A binder to this site on a bacterial PadR-family protein (Transcription regulator PadR N-terminal domain-containing protein) has to cover a small nonpolar patch ringed by positive charge. Tyrosine, alanine, isoleucine and leucine side chains lie along one helix, among arginines and a lysine that are costly to bury without a polar partner.

Target sequence: MGRESLGEFEQFVLLAIVRLGSDVYGVPIVEEIRQRTGRSVSRAAVYIALRRLESKGLVTSRMADPTPERGGRSKRMFRIQPAGVELLRDSRHALLSMWQDIEPALEEQ

Starting minibinder, 86 residues: SPYPPEIRALMVERDRLAGELFDLVERSGISKGPVFLGEKPSEEAAAAITPEADEVFEDQFAELFWRYLDVAFELEEKLDAWAAAQ

Predicted complex (target, then binder):
């Protein structure tokens, strides 16, 4: 049985949540990834990743209370869980370990 | 071969929600599925979007799409379990 791992885009979504703060909705997450990575990022892709992360227990979501300024509409807010932070750290460690001392090998390409 | 009733019900609900999503995108005046699938709108289309209209659409889209994903994920789980039991 293999250990759970994060895909690259899932890592970007989690990191965006961490950078934006505690409870965030999807539009700022999309914009943070676009700004930081320069990549074309769809809103649908972000919501798909968020749903996967929630099913893994790495993110929770809740509906925020409506506000008069938004015509009483609620927003779904997302929060990273401790397990999500742990997997981010594990993913960074694994990647950095693979990069260690790689320069001579890269030069031979 | 016919799927169990629970799986068929989820397929019907998934398809119904997909139809609602399609209708929402068409009604919004925000032009293209490409905007929501990673493609960039033209500068003219982007300039025509008002901040208020974009927020209304996003709130409606986010809620409807989340419901769609809940159904789609449950359907996938049940299809996998059913296939494994064959």
């Amino acid at each position: 049985m293999g250990r759970e791992s994060l895909g690259e885009f899932e890592q970007f979504v989690l990191l965006a949540i961490v950078r934006l703060g505690s409870d965030v909705y999807g539009v700022p997450i999309v914009e943070e990834i676009r700004q930081r990575t320069g990549r074309s990022v769809s809103r649908a892709a972000v919501y798909i990743a968020l749903r996967r992360l929630e099913s893994k227990g790495l993110v929770t979501s809740r509906m925020a209370d409506p506000t008069p300024e938004r015509g009483g509409r609620s927003k779904r807010m997302f929060r990273i869980q401790p397990a999500g932070v742990e997997l981010l750290r594990d993913s960074r460690h694994a990647l950095l370990s693979m990069w260690q001392d790689i320069e001579p090998a890269l030069e031979e390409q | 071969s016919p799927y169990p009733p629970e799986i068929r019900a989820l397929m019907v609900e998934r398809d119904r929600l997909a139809g609602e999503l399609f209708d929402l995108v068409e009604r919004s005046g925000i032009s293209k599925g490409p905007v929501f699938l990673g493609e960039k709108p033209s500068e003219e289309a982007a300039a025509a979007i008002t901040p208020e209209a974009d927020e209304v659409f996003e709130d409606q889209f986010a809620e409807l799409f989340w419901r769609y994903l809940d159904v789609a994920f449950e359907l996938e789980e049940k299809l996998d379990a059913w296939a494994a039991a064959q």

The binder engages mainly through helix 4, which presents nonpolar side chains flanked by acidic ones, while helix 2 and the following loop add backbone hydrogen bonds. All structures and effects described here are computed, and none has been confirmed by experiment. Each variant is built on and compared with the parent sequence, the best design up to that point.

## Variant 1: E58V/W66Q

E58V/W66Q is predicted to be severely damaging. In the parent, Glu58 of helix 4 forms a salt bridge with target Arg43 and a hydrogen bond with Tyr47, while binder Trp66 lies against target Leu50, Arg51, Glu54, Arg76 and Phe78. The variant has no reliable modelled placement, and either the lost charge or the lost nonpolar surface could be responsible.

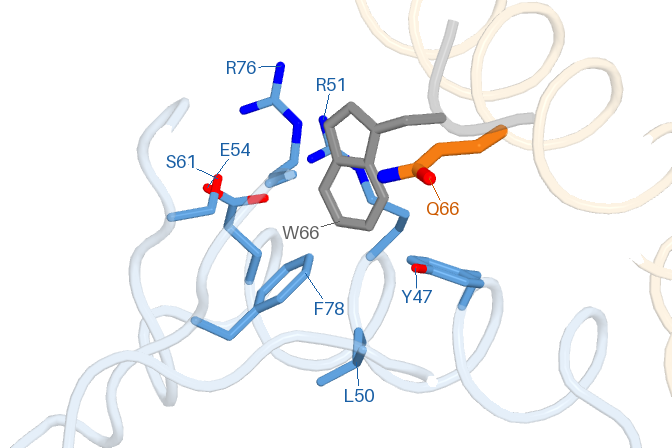
W66Q, with the old side chain in gray, the new in orange and target residues, including Leu50, Arg51 and Phe78, in blue. Throughout, dashed lines are the polar contacts of just the one model drawn; the description keeps to bonds found in a majority of the models.

## Variant 2: F36Q

F36Q is predicted to be tolerated, without a gain, and is not retained. Phe36 in helix 2 rests on target Arg43 and hydrogen-bonds through its backbone to Ser42 and Ala44. Gln36 holds no persistent contact, although binder Glu63 now meets target Met63. The ring appears dispensable.

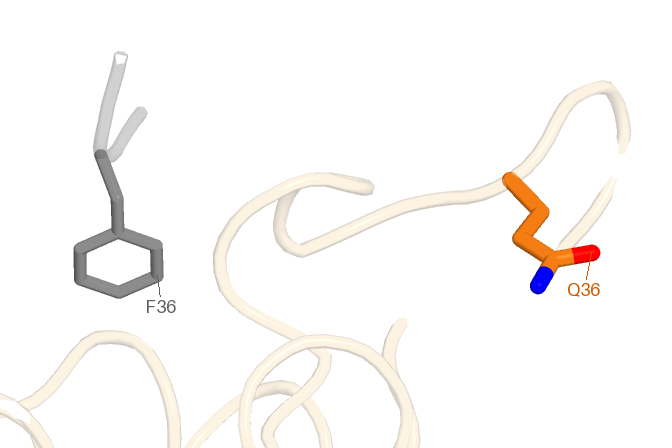
F36Q, with the old binder overlaid on the new pose and no target residue near enough to draw.

## Variant 3: L37T/W66V

By the model, L37T/W66V is far less likely to bind. Leu37 in helix 2 only grazes target Ser42 and Ala44, whereas binder Trp66 covers a broad surface. No dependable complex emerges. A short, branched valine may cover that surface poorly, but its effect cannot be separated from that of Thr37.

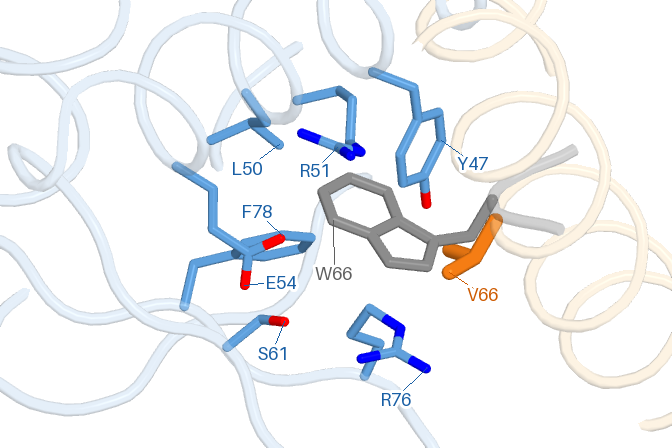
W66V overlaid on the earlier pose, near target Leu50, Arg51, Arg76 and Phe78.

## Variant 4: F36L/L69F

The F36L/L69F pair is computed to be highly unfavorable. Leu69 in helix 4 fits against target Tyr47, Ile48 and Arg51, and the variant cannot be placed with confidence. Since binder position 36 accepts glutamine, crowding by the rigid Phe69 ring is a plausible cause, though it is not tested alone.

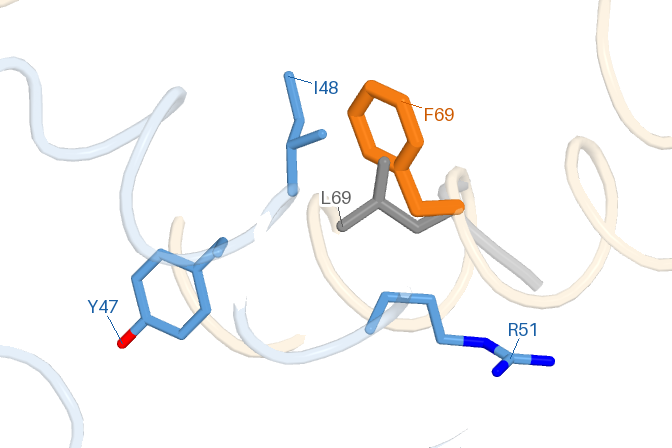
L69F beside target Tyr47, Ile48 and Arg51.

## Variant 5: F36H/D70W

F36H/D70W is expected to hurt greatly. His36 keeps none of the contacts of Phe36. In helix 4, Trp70 lies against target Arg51, where Asp70 formed a salt bridge. Losing that pairing may outweigh any relief of repulsion from target Glu54, although both mutations could contribute.

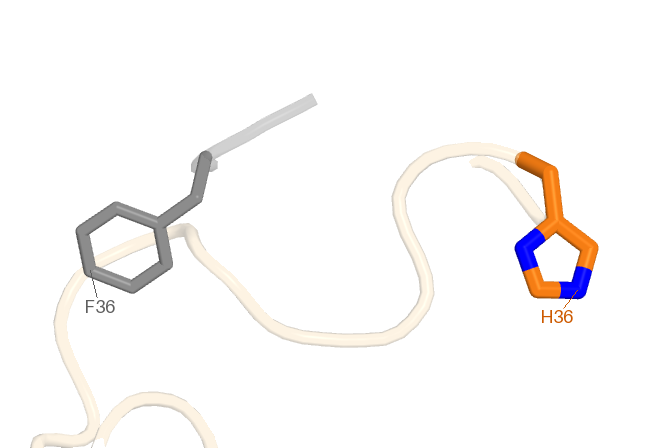
F36H, with the old binder overlaid on the new pose and no target residue in drawing range.

## Variant 6: D54W/F57Y

D54W/F57Y is predicted to be advantageous and becomes the parent sequence. Binder Asp54 gives up a salt bridge with target Arg43, and neither new residue in helix 4 contacts the target consistently. Binder Phe36 also leaves Arg43, while Glu63 gains contact with target Met63. These changes do not readily explain the improvement.

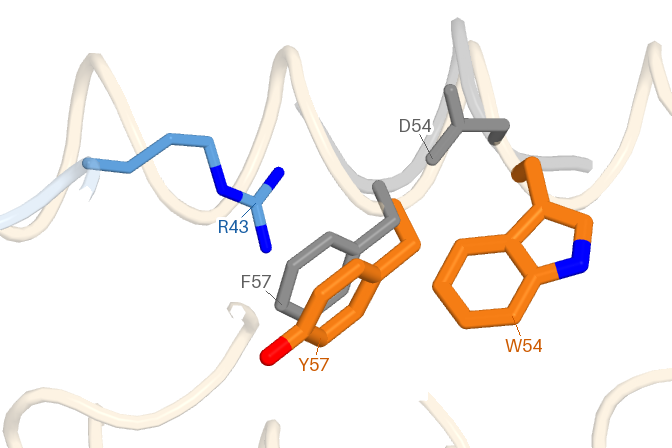
D54W/F57Y with target Arg43.

## Variant 7: F36M/E58D

With F36M/E58D, the design is less likely to bind, by the model. Binder position 36 has no stable contact before or after. Asp58 preserves the salt bridge with target Arg43 but loses the packing of Glu58 against Val27 and Arg43, suggesting that the extra methylene of glutamate is useful.

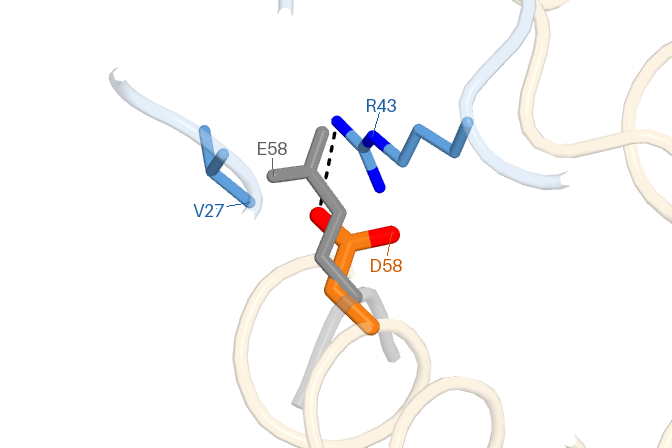
E58D beside target Val27 and Arg43.

## Variant 8: E63L/W66V

E63L/W66V is computed to be strongly unfavorable. It removes the salt bridge from Glu63 in helix 4 to target Arg76, together with the Trp66 ring that lies against the same arginine. The binding geometry becomes uncertain. Both variants containing Val66 fare badly, which implicates valine without isolating it.

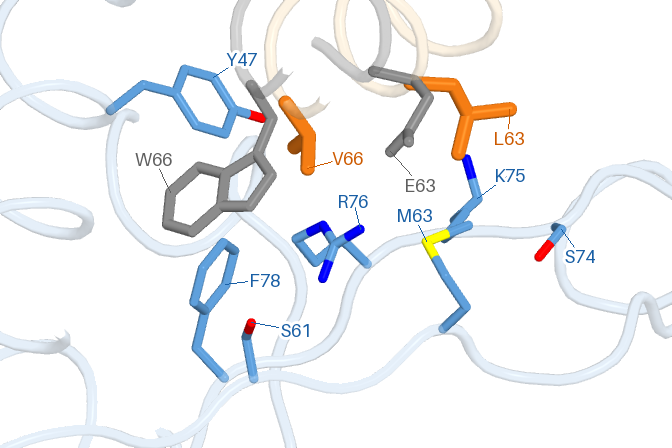
E63L/W66V overlaid on the earlier pose, near target Tyr47, Met63, Arg76 and Phe78.

## Variant 9: F36W/E58V

F36W/E58V is predicted to be tolerated, and the parent sequence stands. Trp36 only brushes target Ser42 and Ala44. Val58 loses the salt bridge but still sits against target Val27 and Arg43. Taken with the Asp58 result, this suggests that packing matters more than charge here, and points toward W66Q as the main liability in variant 1.

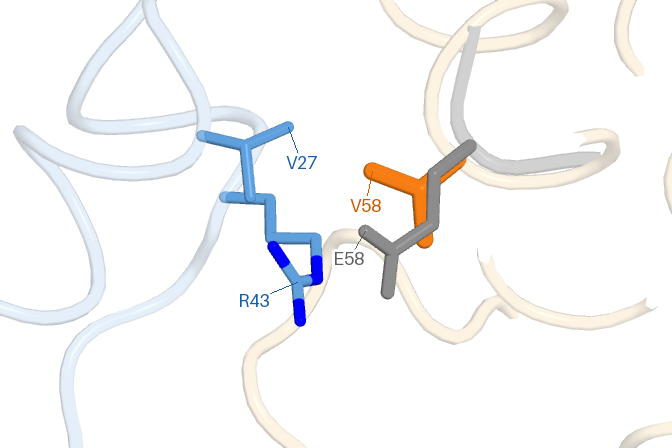
E58V beside target Val27 and Arg43.

## Variant 10: P34E/A62D

The computed effect of P34E/A62D is neutral, so the pair is not adopted. Glu34 in helix 2 makes a marginal contact with target Ser42. In helix 4, Asp62 keeps the contact of Ala62 with target Tyr47 and adds a hydrogen bond, whose value may be offset by the cost of stripping water from a carboxylate.

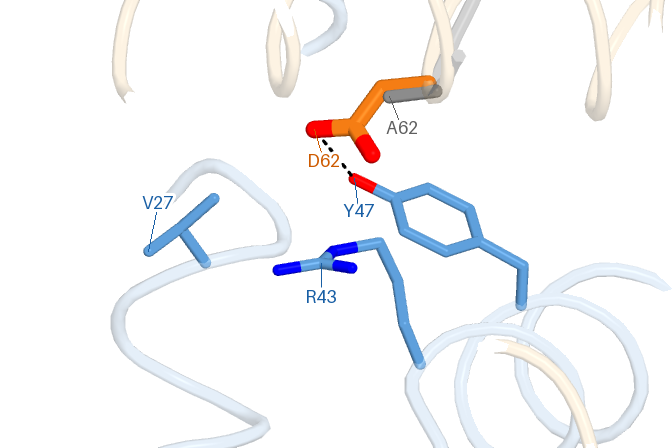
A62D with target Val27, Arg43 and Tyr47.

## Variant 11: L21V/W54R

L21V/W54R is expected to help, and both mutations are carried forward. Neither position 21 in helix 1 nor position 54 holds a lasting target contact, before or after. Elsewhere, binder Glu55 gains a salt bridge with target Lys75, and binder Phe61 meets target Tyr47. The benefit may be indirect, through a small shift in how helix 4 sits.

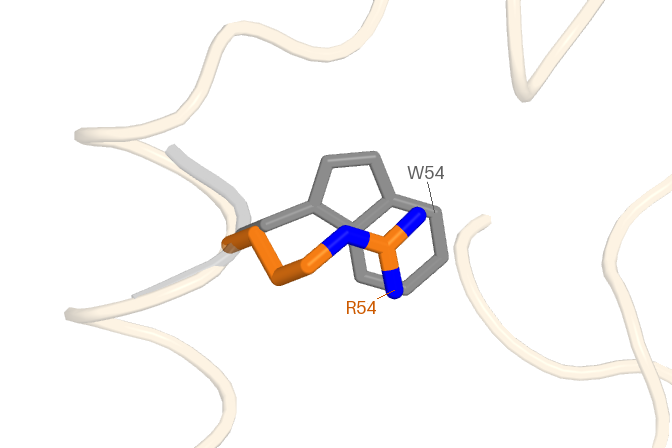
W54R, with no target residue close enough to draw.

## Variant 12: P34E

P34E alone is computed to be favorable and enters the parent sequence. Pro34 has no regular contact and Glu34 merely skims target Ser42, but neighboring binder Val35 gains backbone-to-backbone hydrogen bonds with target Arg43 and Ala44. Removing proline may free the chain to meet the start of the target helix. The neutral result of variant 10 could reflect either A62D or the different parent.

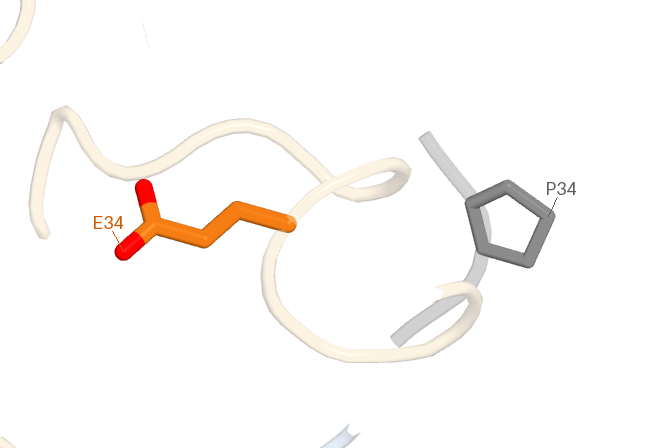
P34E, with the old binder overlaid on the new pose and no target residue near enough to show.

## Variant 13: D59Q/A62Y

D59Q/A62Y makes the design much less likely to bind, by the model. Gln59 in helix 4 hydrogen-bonds to the backbone of target Arg70 but loses the salt bridges of Asp59 with target Arg73 and Lys75. The bulky Tyr62 reaches target Val27, Arg43 and Tyr47, while binder Glu58 and Phe61 lose contact with Val27 and Tyr47, respectively. Lost charge pairing and displaced neighbors are both plausible causes.

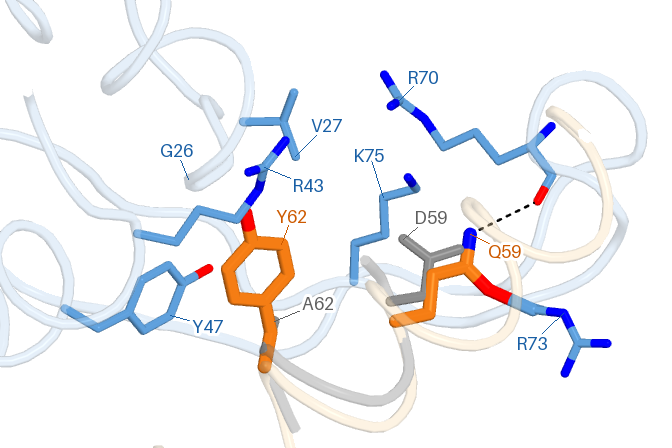
D59Q/A62Y among target Val27, Arg43, Tyr47, Arg70, Arg73 and Lys75.

## Variant 14: W66L

W66L is predicted to be tolerated, though the parent keeps tryptophan. Trp66 touches target Tyr47, Leu50, Arg51, Arg76 and Phe78. Leu66 retains only Tyr47, and binder Glu63 settles against target Arg76. The broad indole thus appears unnecessary, and leucine may suffice because it is both nonpolar and well suited to a helix.

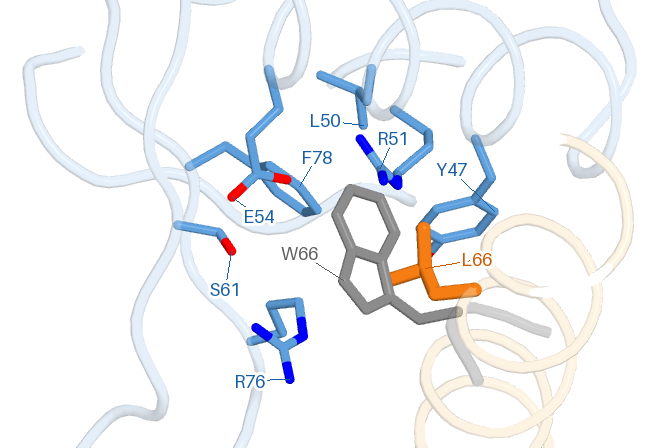
W66L with target Tyr47, Leu50, Arg51, Arg76 and Phe78.

## Variant 15: E58Y/F73E

E58Y/F73E is expected to hurt. Tyr58 stays against target Arg43 but loses the salt bridge and the contact with Val27. Further along helix 4, Phe73 lies on target Arg51 and Arg52, whereas Glu73 keeps Arg51 and hydrogen-bonds to target Ser55 without forming a salt bridge. Reduced packing at either position could account for the decline.

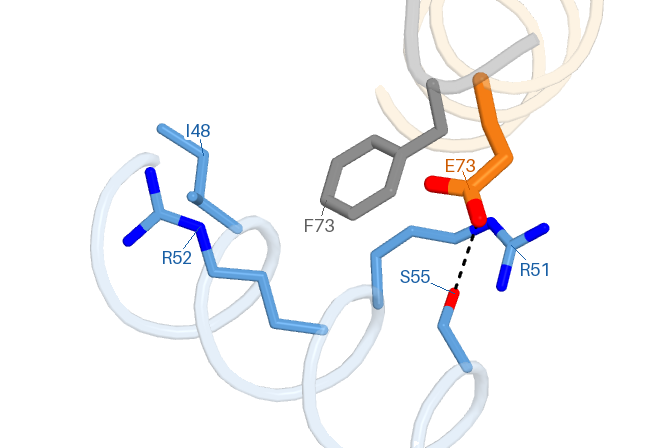
F73E near target Ile48, Arg51, Arg52 and Ser55.

## Variant 16: F22Y

By the model, F22Y is about as likely to bind as the parent, and it is not kept. Neither ring at this helix 1 position engages the target steadily. Binder Leu37 and Gly38 gain backbone hydrogen bonds to target Ser40, with no evident benefit.

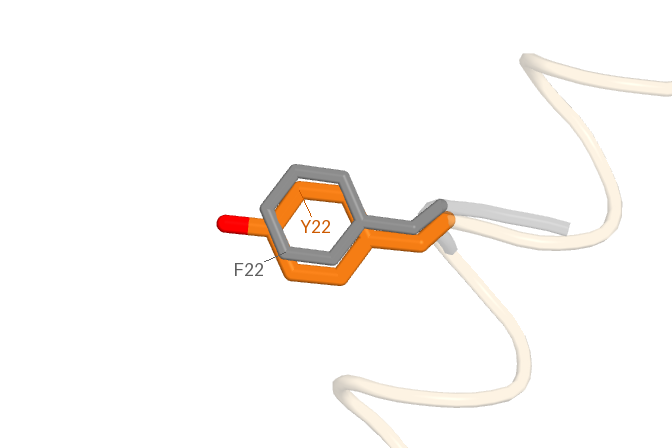
F22Y, with no target residue in drawing range.

## Variant 17: G38M/W66S

G38M/W66S is predicted to be very damaging. Met38 replaces a loop glycine at the edge of the interface and rests on target Ser40. Ser66 gives up the packing of tryptophan and scarcely reaches target Arg76. A new salt bridge from binder Glu34 to target Arg43 does not compensate. Lost nonpolar cover is a likely cause, though a less flexible loop may contribute.

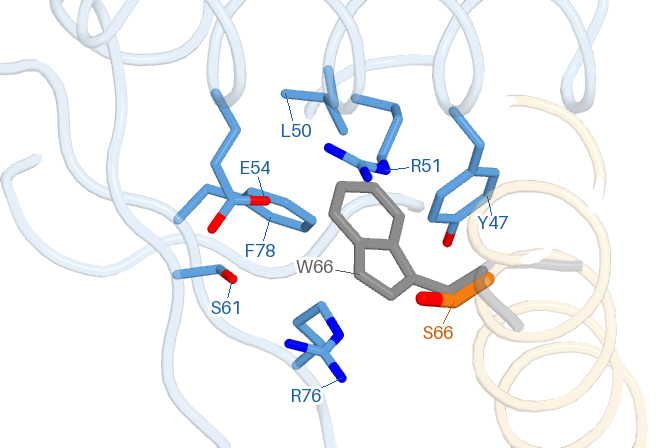
W66S with target Tyr47, Leu50, Arg51, Arg76 and Phe78.

## Variant 18: D70E

D70E is computed to be neutral, leaving the parent sequence unchanged. Asp70 forms a salt bridge with target Arg51, which the longer Glu70 touches only lightly. That bridge therefore seems dispensable, and its loss alone is unlikely to explain variant 5, where removal of the charge, tryptophan bulk or His36 may matter more.

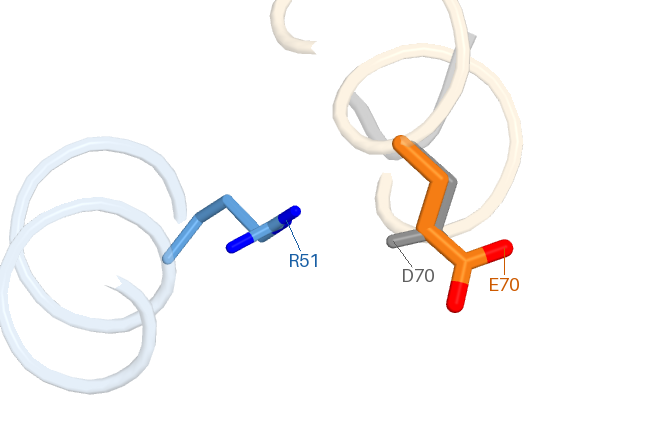
D70E beside target Arg51.

## Variant 19: L69W

L69W is computed to be unfavorable. Trp69 keeps the contacts of leucine with target Ile48 and Arg51 but loses Tyr47. Binder Trp66 also leaves that tyrosine, and Val35 loses its backbone hydrogen bond with target Arg43. The large ring probably disturbs a close fit, consistent with the result for the variant containing Phe69.

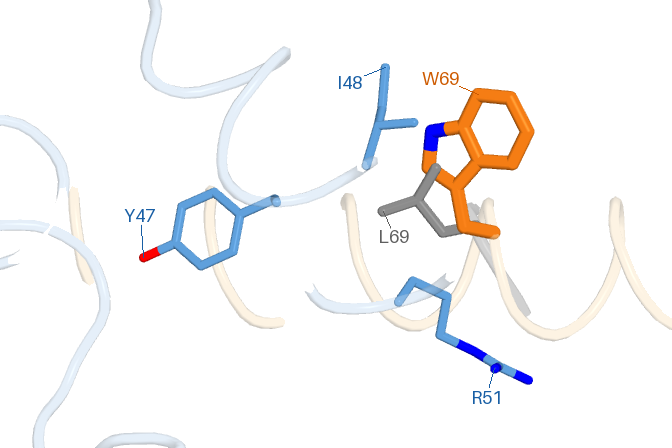
L69W beside target Tyr47, Ile48 and Arg51.

## Final design and target preferences

The best design is variant 12, which differs from the start by L21V/P34E/D54R/F57Y and is far more likely to bind, by the model. Its interface is predicted with confidence. All four mutations lie outside the central nonpolar contacts, and binder Arg54 even sits near the like charge of target Arg43, so the gains appear largely indirect.

Final sequence: SPYPPEIRALMVERDRLAGEVFDLVERSGISKGEVFLGEKPSEEAAAAITPEAREVYEDQFAELFWRYLDVAFELEEKLDAWAAAQ

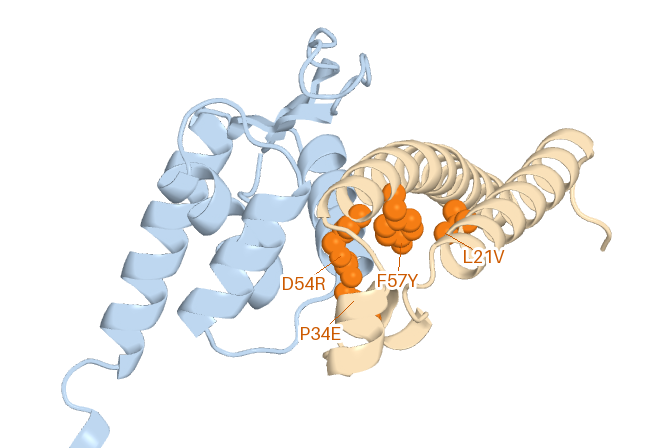
The final complex, with the target in pale blue, the binder in pale orange and side chains that differ from the start as orange spheres.

The predictions favor a helix that lays Phe61, Ala62, Phe65, Trp66 and Leu69 over the target patch around Ala44, Tyr47 and Ile48, with binder Phe73 against target Arg51 and Arg52. Binder position 69 does best with leucine rather than an aromatic ring. Position 66 accepts tryptophan or leucine, and position 62 appears to suit a small residue.

At the rim, the favored design pairs binder Asp59 with target Arg73 and Lys75 and keeps an acidic residue at binder position 70, near target Arg51. Binder position 58 appears to need a side chain that packs against both target Val27 and Arg43, as glutamate and valine do. Glutamate is preferred to proline at binder position 34, probably because the adjacent backbone can then hydrogen-bond to target Arg43 and Ala44.

The predictions argue against tryptophan at binder position 69 and, on the weaker evidence of paired mutations, against glutamine, valine or serine at 66, bulky rings at 58, 62 or 70, loss of the charge at 59 and loss of the ring at 73.